Side-chain recognition between a minibinder and AF_0758

The site considered here on AF_0758, an uncharacterized protein from Archaeoglobus fulgidus, mixes aliphatic and aromatic side chains with charged groups and stretches of accessible backbone. Covering such a surface poses a chemical problem: nonpolar groups benefit from leaving water, whereas polar groups pay for burial unless they find new partners. The binder is a 92-residue protein that approaches the site with two helices and a strand.

Target sequence: NTMTEDMKRSVMSQSLEQSFKKIQYIIHSVSFGEVPSQAVEIELQGGTLTLDKSDPEFIVAFVNYTETNPSNLPCGRVPNSVPLCINLSTGRLYTACTHTGYNFSACTLNHTIGKIVYRYKDWFLTLEAGSVFSKYSNQDYSKLLYEPRILYNATLSTPGKRFLVMTIPLLDGELSIGGSGRFRFVLNEGNSNVSLISVSNLGQDFNDAYVILRGTENKDAWCRFFERSGDVFNTTLDDTKTSYRRCSNSENAMASIKLSNVHEIIVIFRQVLFST

Starting binder sequence: SDRYEIRVRTNDPWLARMIALEIMHLAYQMGYENTIVIEGDEVRIRFRGDPDELEEFLDAIRYIAQHFAKRLAWMLGKPTPEITVTVHTEDS

The predicted pose of the binder on its target:
Amino acid sequence: NTMTEDMKRSVMSQSLEQSFKKIQYIIHSVSFGEVPSQAVEIELQGGTLTLDKSDPEFIVAFVNYTETNPSNLPCGRVPNSVPLCINLSTGRLYTACTHTGYNFSACTLNHTIGKIVYRYKDWFLTLEAGSVFSKYSNQDYSKLLYEPRILYNATLSTPGKRFLVMTIPLLDGELSIGGSGRFRFVLNEGNSNVSLISVSNLGQDFNDAYVILRGTENKDAWCRFFERSGDVFNTTLDDTKTSYRRCSNSENAMASIKLSNVHEIIVIFRQVLFST
Amino acid sequence: SDRYEIRVRTNDPWLARMIALEIMHLAYQMGYENTIVIEGDEVRIRFRGDPDELEEFLDAIRYIAQHFAKRLAWMLGKPTPEITVTVHTEDS
């Protein structure tokens, strides 16, 4: 009987995980114009599927450790950025740097990017920032199932140069469904303009860049992804991540990665709308 | 031959980076081992497989070049890109 119960949970989890892989693909397809709208059918098997538009927050910060007044930073180099003070241990943003030991001037971009969450008893599947995670409520860690569209630790033609490129879906609209049986919802391309950040030659005006997710239940999995030694391009790049990439996480449900010696950062945010 | 180099010339170094991201994710999804290098405005992908696998991969890459790249350029207010995809056989 325990064997039968384990088999049923395994089949259920595989089915829901495959559904989330399909949702990941459709989000990207709708984001970049393969189709403007696509319906999804999903069997929820007694669970709930909801869109949470309040979390997580995705922050990109270009930091100057010595400038005490954020208004003095050349934030025009970072399109749509705001000169703010950032606490690097919490990811919180302030208009003034009153505590220089923890708060630094930065040109900042932040978006509340949202997530969809499937819940069945103590099991959660989450899609956030284009990634899919599995977590049980009584565990300290999450499992990354399907990777985001984030390219890091990549090689330009000149050896040793690094760049970060990412496409981050902003999830909006409405989704709240649950129960047994088959359910249908629609994913639509959003109405907002593409938010593009393209910054090169970071060291001229900024010491480091940071990518921060605040309000994530998957901070450990995000950190493992950011610190993976695997070479996405399968290059012979011999850089270590300890000198130019460092991930940290905190009790405040936050993961961040410090990016030193990165020559170029490109981030695209693209809105996708859920409807039922 | 079972070794190929696919070259995607974008005429825009920025676009080459975005296309490289898409191809890397595509290769991951298809289970192909490959090496991707960006040289200026060109993405170079070393690929190993039979001709049917190559054709499948090339079709997907051409789709990215025709649709993703054009859509991205349009969204950014840039001119429609001219993108060339070529294949070179490596001796094995």

Every structure and every effect on binding described here comes from computation rather than experiment. Each mutant carries one replacement and is compared with the template, meaning the best design up to that point.

(1) H25S, in the binder's first helix, lowers predicted affinity, and the starting design remains the template. The histidine both hydrogen-bonds to target R149 and rests against it. Serine keeps a hydrogen bond but loses the packing, which suggests that the breadth of the ring contributes something a small hydroxyl group cannot. New contacts from binder M24 and Y28 to target F233 do not make up the difference.

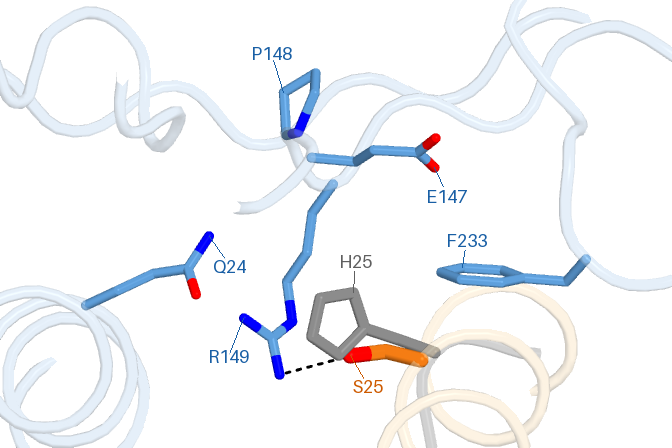
H25S beside target Q24, E147, P148, R149 and F233, with the old side chain in gray, the new one in orange and target residues in blue. These views use one predicted model apiece and draw its polar contacts as dashes; the discussion ignores those that don't recur across predictions.

(2) With M18I, also in the first helix, predicted affinity is about the same, and the replacement is not kept. Methionine lies against V165 and I268, part of a nonpolar patch on the target's strands. Isoleucine meets target I266 and I268, apparently trading one hydrophobic contact for another. Elsewhere, binder V37 and I38 gain contacts while binder R71 and M75 lose theirs with target F32.

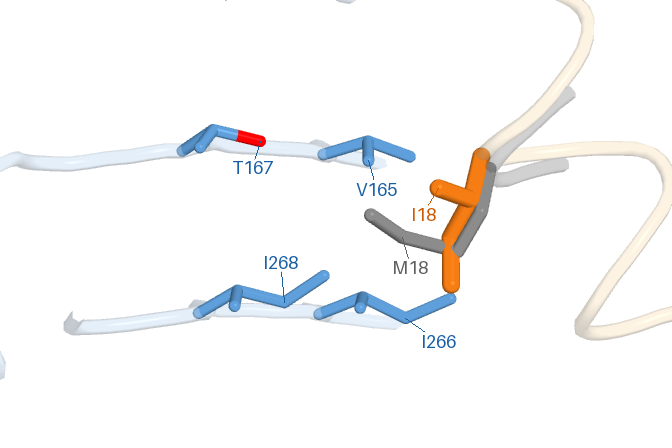
M18I with target V165, T167, I266 and I268.

(3) Y63E, in the second helix, makes the design less likely to bind, by the model, and is set aside. The tyrosine only grazes target E34, and the mutant cannot be placed on the target with confidence. Repulsion between the new carboxylate and E34 is plausible, but without a reliable structure it remains conjecture.

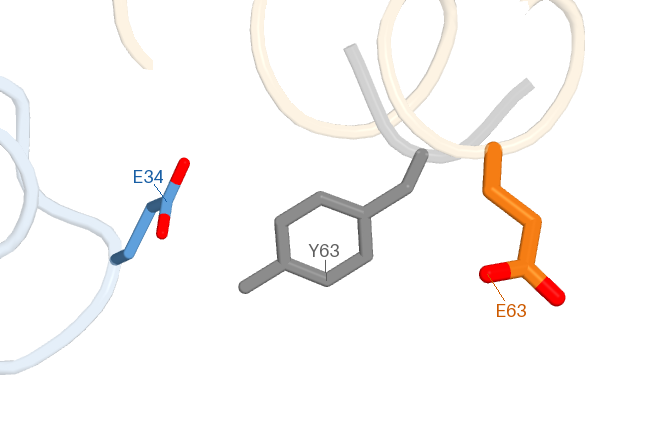
Y63E with target E34.

(4) M18L gives a far higher predicted affinity, and this mutant becomes the template. Leucine exchanges methionine's contacts with target V165 and I268 for contacts with I266 and I268. Along the same helix, binder W14 now reaches target E264, L21 reaches target T167, and H25 hydrogen-bonds to the backbone of target E147. Isoleucine touches the same two residues as leucine without benefit, so the direct partners do not explain the gain. Shape may: leucine branches farther from the backbone, suits a helix better than isoleucine, and is less flexible than methionine.

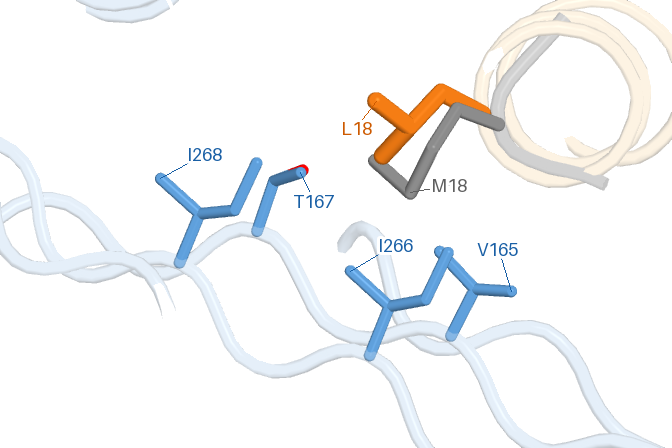
M18L with target V165, T167, I266 and I268.

(5) M24I, in the first helix, leaves predicted affinity essentially unchanged, so the template stands. Both side chains lie against target L151, and a few contacts shift elsewhere, chiefly around binder W14. One nonpolar group seems to serve about as well as the other.

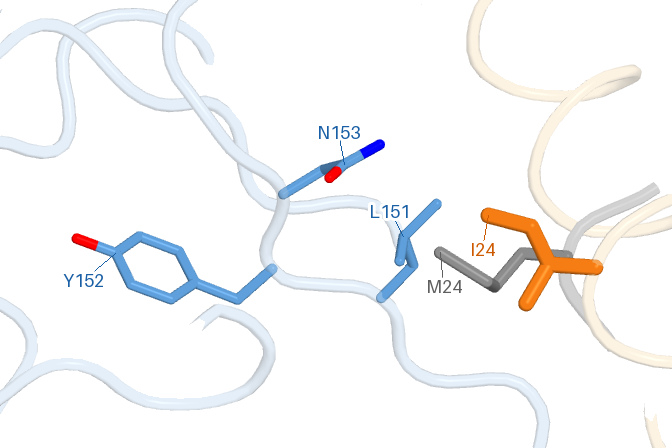
M24I beside target L151, Y152 and N153.

(6) By the model, the first-helix mutant E22Q is far less likely to bind, and it is dropped. In the template, the glutamate forms a salt bridge with target R149 and both hydrogen-bonds to and touches target H28. Glutamine is nearly the same size and can still form hydrogen bonds, yet no reliable arrangement of the complex emerges. Since the main chemical difference is charge, the ion pair is probably central to this interface.

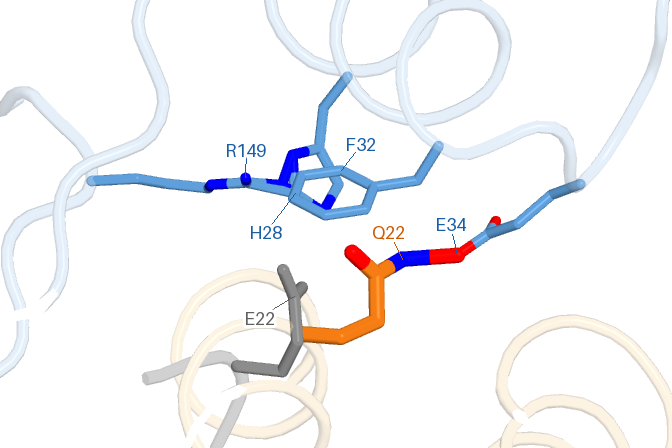
E22Q with target H28, F32, E34 and R149.

(7) M24Q raises predicted affinity and is carried forward with M18L. Where methionine only touches target L151, glutamine lies along L151, Y152 and N153 and hydrogen-bonds to the backbone of I150, Y152 and N153. Binder N34 also gains hydrogen bonds to target N153, and binder A20 meets L151. An amide can both donate and accept hydrogen bonds, so it probably satisfies peptide groups in this target loop that neither methionine nor isoleucine can.

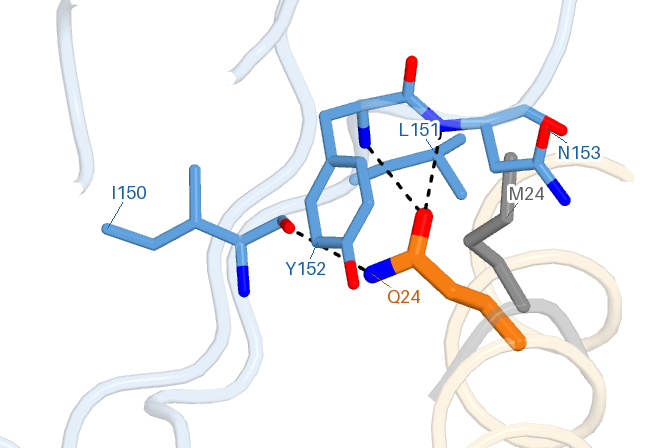
M24Q beside target I150, L151, Y152 and N153.

(8) Predicted affinity is far lower for E22Y, and the template keeps its glutamate. Tyrosine offers a ring and a hydroxyl in place of the carboxylate that engages target H28 and R149. The mutant's placement is too uncertain for its contacts to be interpreted. Bulk may add to the penalty, but the loss of negative charge, shared with E22Q, is the simplest explanation for both results.

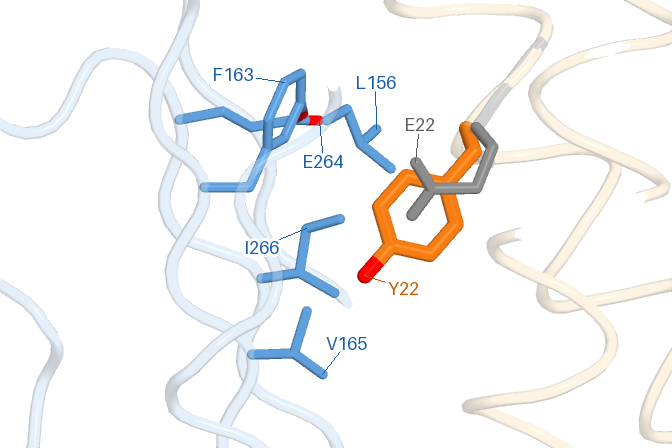
E22Y, with the old binder laid onto the new pose and target L156, F163, V165, E264 and I266 drawn.

(9) Q29F, toward the end of the first helix, lowers predicted affinity slightly and is not retained. Glutamine hydrogen-bonds to target K21, whereas phenylalanine simply leans against that lysine. In the second helix, binder Y63 loses a hydrogen bond to target Y25 and binder F68 loses contact with target S29. The small penalty could arise at either place.

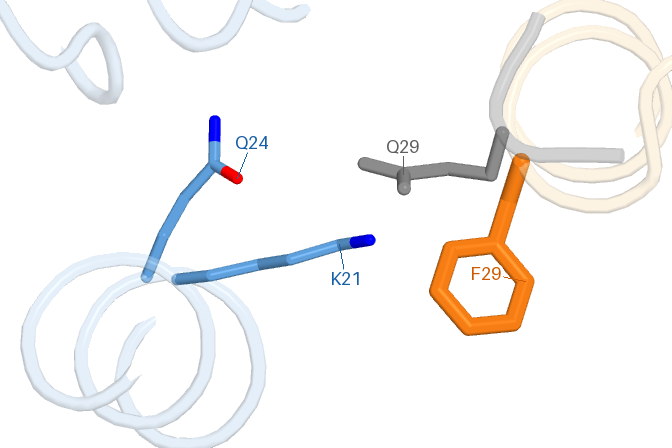
Q29F with target K21 and Q24.

(10) The Q29S mutant is about as likely to bind as the template, by the model, and does not replace it. Serine gives up the hydrogen bond to target K21 and makes one to target Y146, which binder H25 now also engages. The exchange of polar partners appears roughly even, implying that the bond to K21 is dispensable.

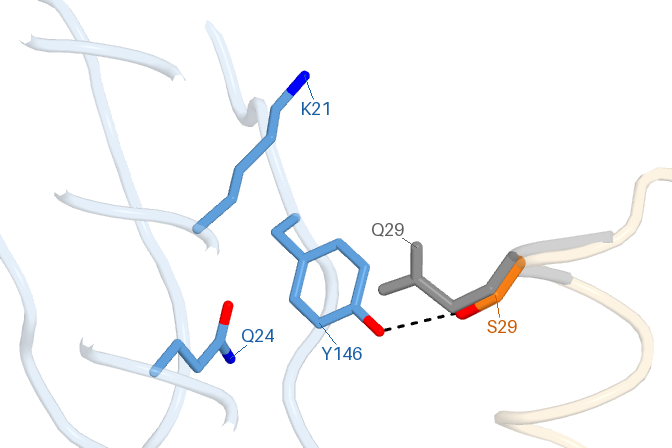
Q29S with target K21, Q24 and Y146.

(11) Q29M yields a slightly higher predicted affinity and joins the template. In place of glutamine's hydrogen bond, methionine makes packing contacts with target K21 and Y146. Its neighbor, binder Y28, also settles against Y146 and hydrogen-bonds to the backbone of target L145 and E147. A flexible nonpolar chain may fit between the lysine and the tyrosine more readily than the rigid ring of phenylalanine, which reaches only the lysine.

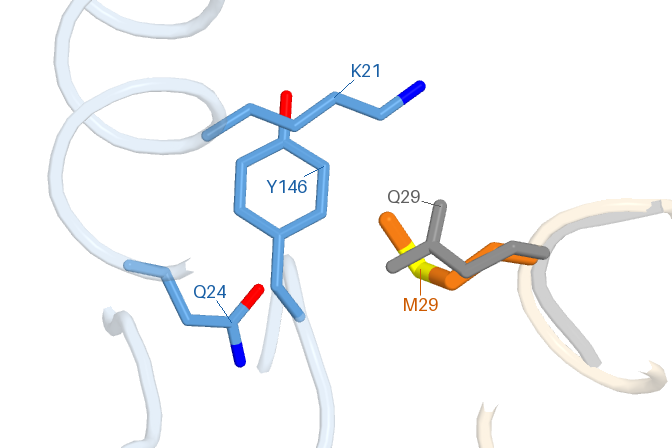
Q29M with target K21, Q24 and Y146.

(12) M29T makes no appreciable difference to predicted affinity, and methionine stays. The shorter threonine scarcely reaches target K21, and neither it nor binder Y28 packs against target Y146. A new backbone hydrogen bond between binder I36 and target N153 may compensate, or the lost packing may be worth little.

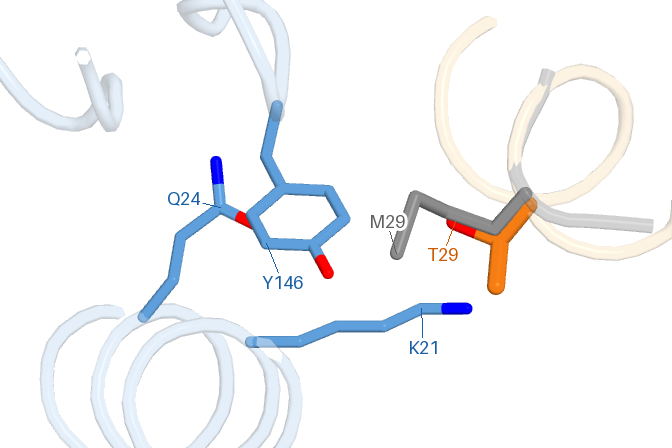
M29T with target K21, Q24 and Y146.

(13) For M29N, predicted affinity is again level with that of the template, which is retained. Asparagine only brushes target K21, and binder Y28 loses both its contact with target Y146 and its hydrogen bonds to the target backbone. The bond from binder I36 to target N153 appears here too, and binder L76 regains target L196. That the contacts around positions 28 and 29 can go without a net penalty argues against their being essential.

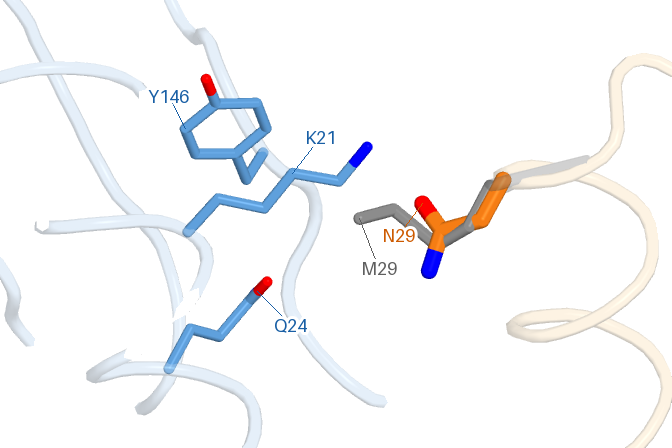
M29N with target K21, Q24 and Y146.

(14) W14K, near the beginning of the first helix, leaves the design about equally likely to bind, by the model, and is not adopted. Tryptophan rests on target E264 and I266. Lysine keeps the I266 contact and adds a hydrogen bond to target S198, while binder W74 and M75 pick up target V194. The lysine's methylene chain may supply enough nonpolar surface to stand in for the ring.

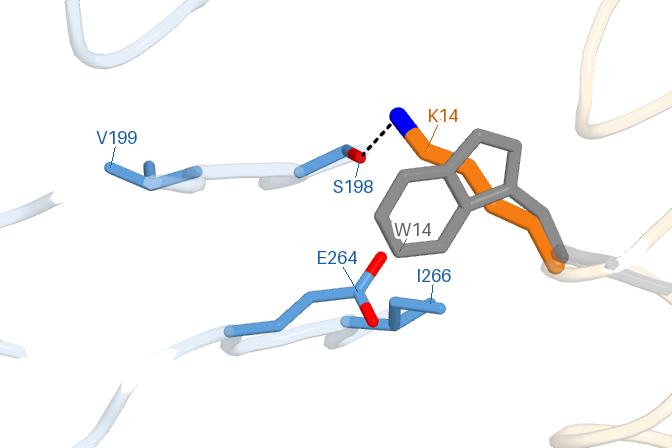
W14K with target S198, V199, E264 and I266.

The best design of the series is mutant 11, which carries M18L, M24Q and Q29M. Its predicted affinity is far higher than that of the starting design, and its interface is modelled with confidence.

Final binder sequence: SDRYEIRVRTNDPWLARLIALEIQHLAYMMGYENTIVIEGDEVRIRFRGDPDELEEFLDAIRYIAQHFAKRLAWMLGKPTPEITVTVHTEDS

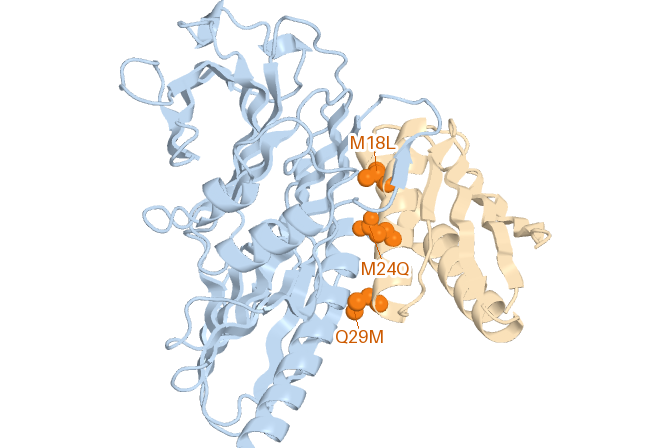
The whole final complex, with the target in pale blue, the binder in pale orange and the side chains changed by M18L, M24Q and Q29M as orange spheres.

Against this target, the predictions favor a helix that presents three kinds of chemistry. At binder position 18 they prefer leucine over methionine or isoleucine, facing target I266 and I268. At position 22 they call for the negative charge of glutamate, beside target R149 and H28. At position 24 they prefer a glutamine amide, paired with the backbone of the target loop from I150 to N153. In the modelled complex, binder L21 adds nonpolar packing, binder I36 and I38 pair with the backbone of target T155 and S157, and the second helix gathers around target F32, although no replacement tests these contacts directly.

There is more latitude at binder position 14, which accepts tryptophan or lysine, and at position 29, where methionine has a slight edge over glutamine and small polar residues are tolerated. The predictions weigh most heavily against replacing binder E22 with a neutral residue. They also disfavor shrinking binder H25 to serine, placing glutamate at position 63 near target E34 and, mildly, putting phenylalanine at position 29.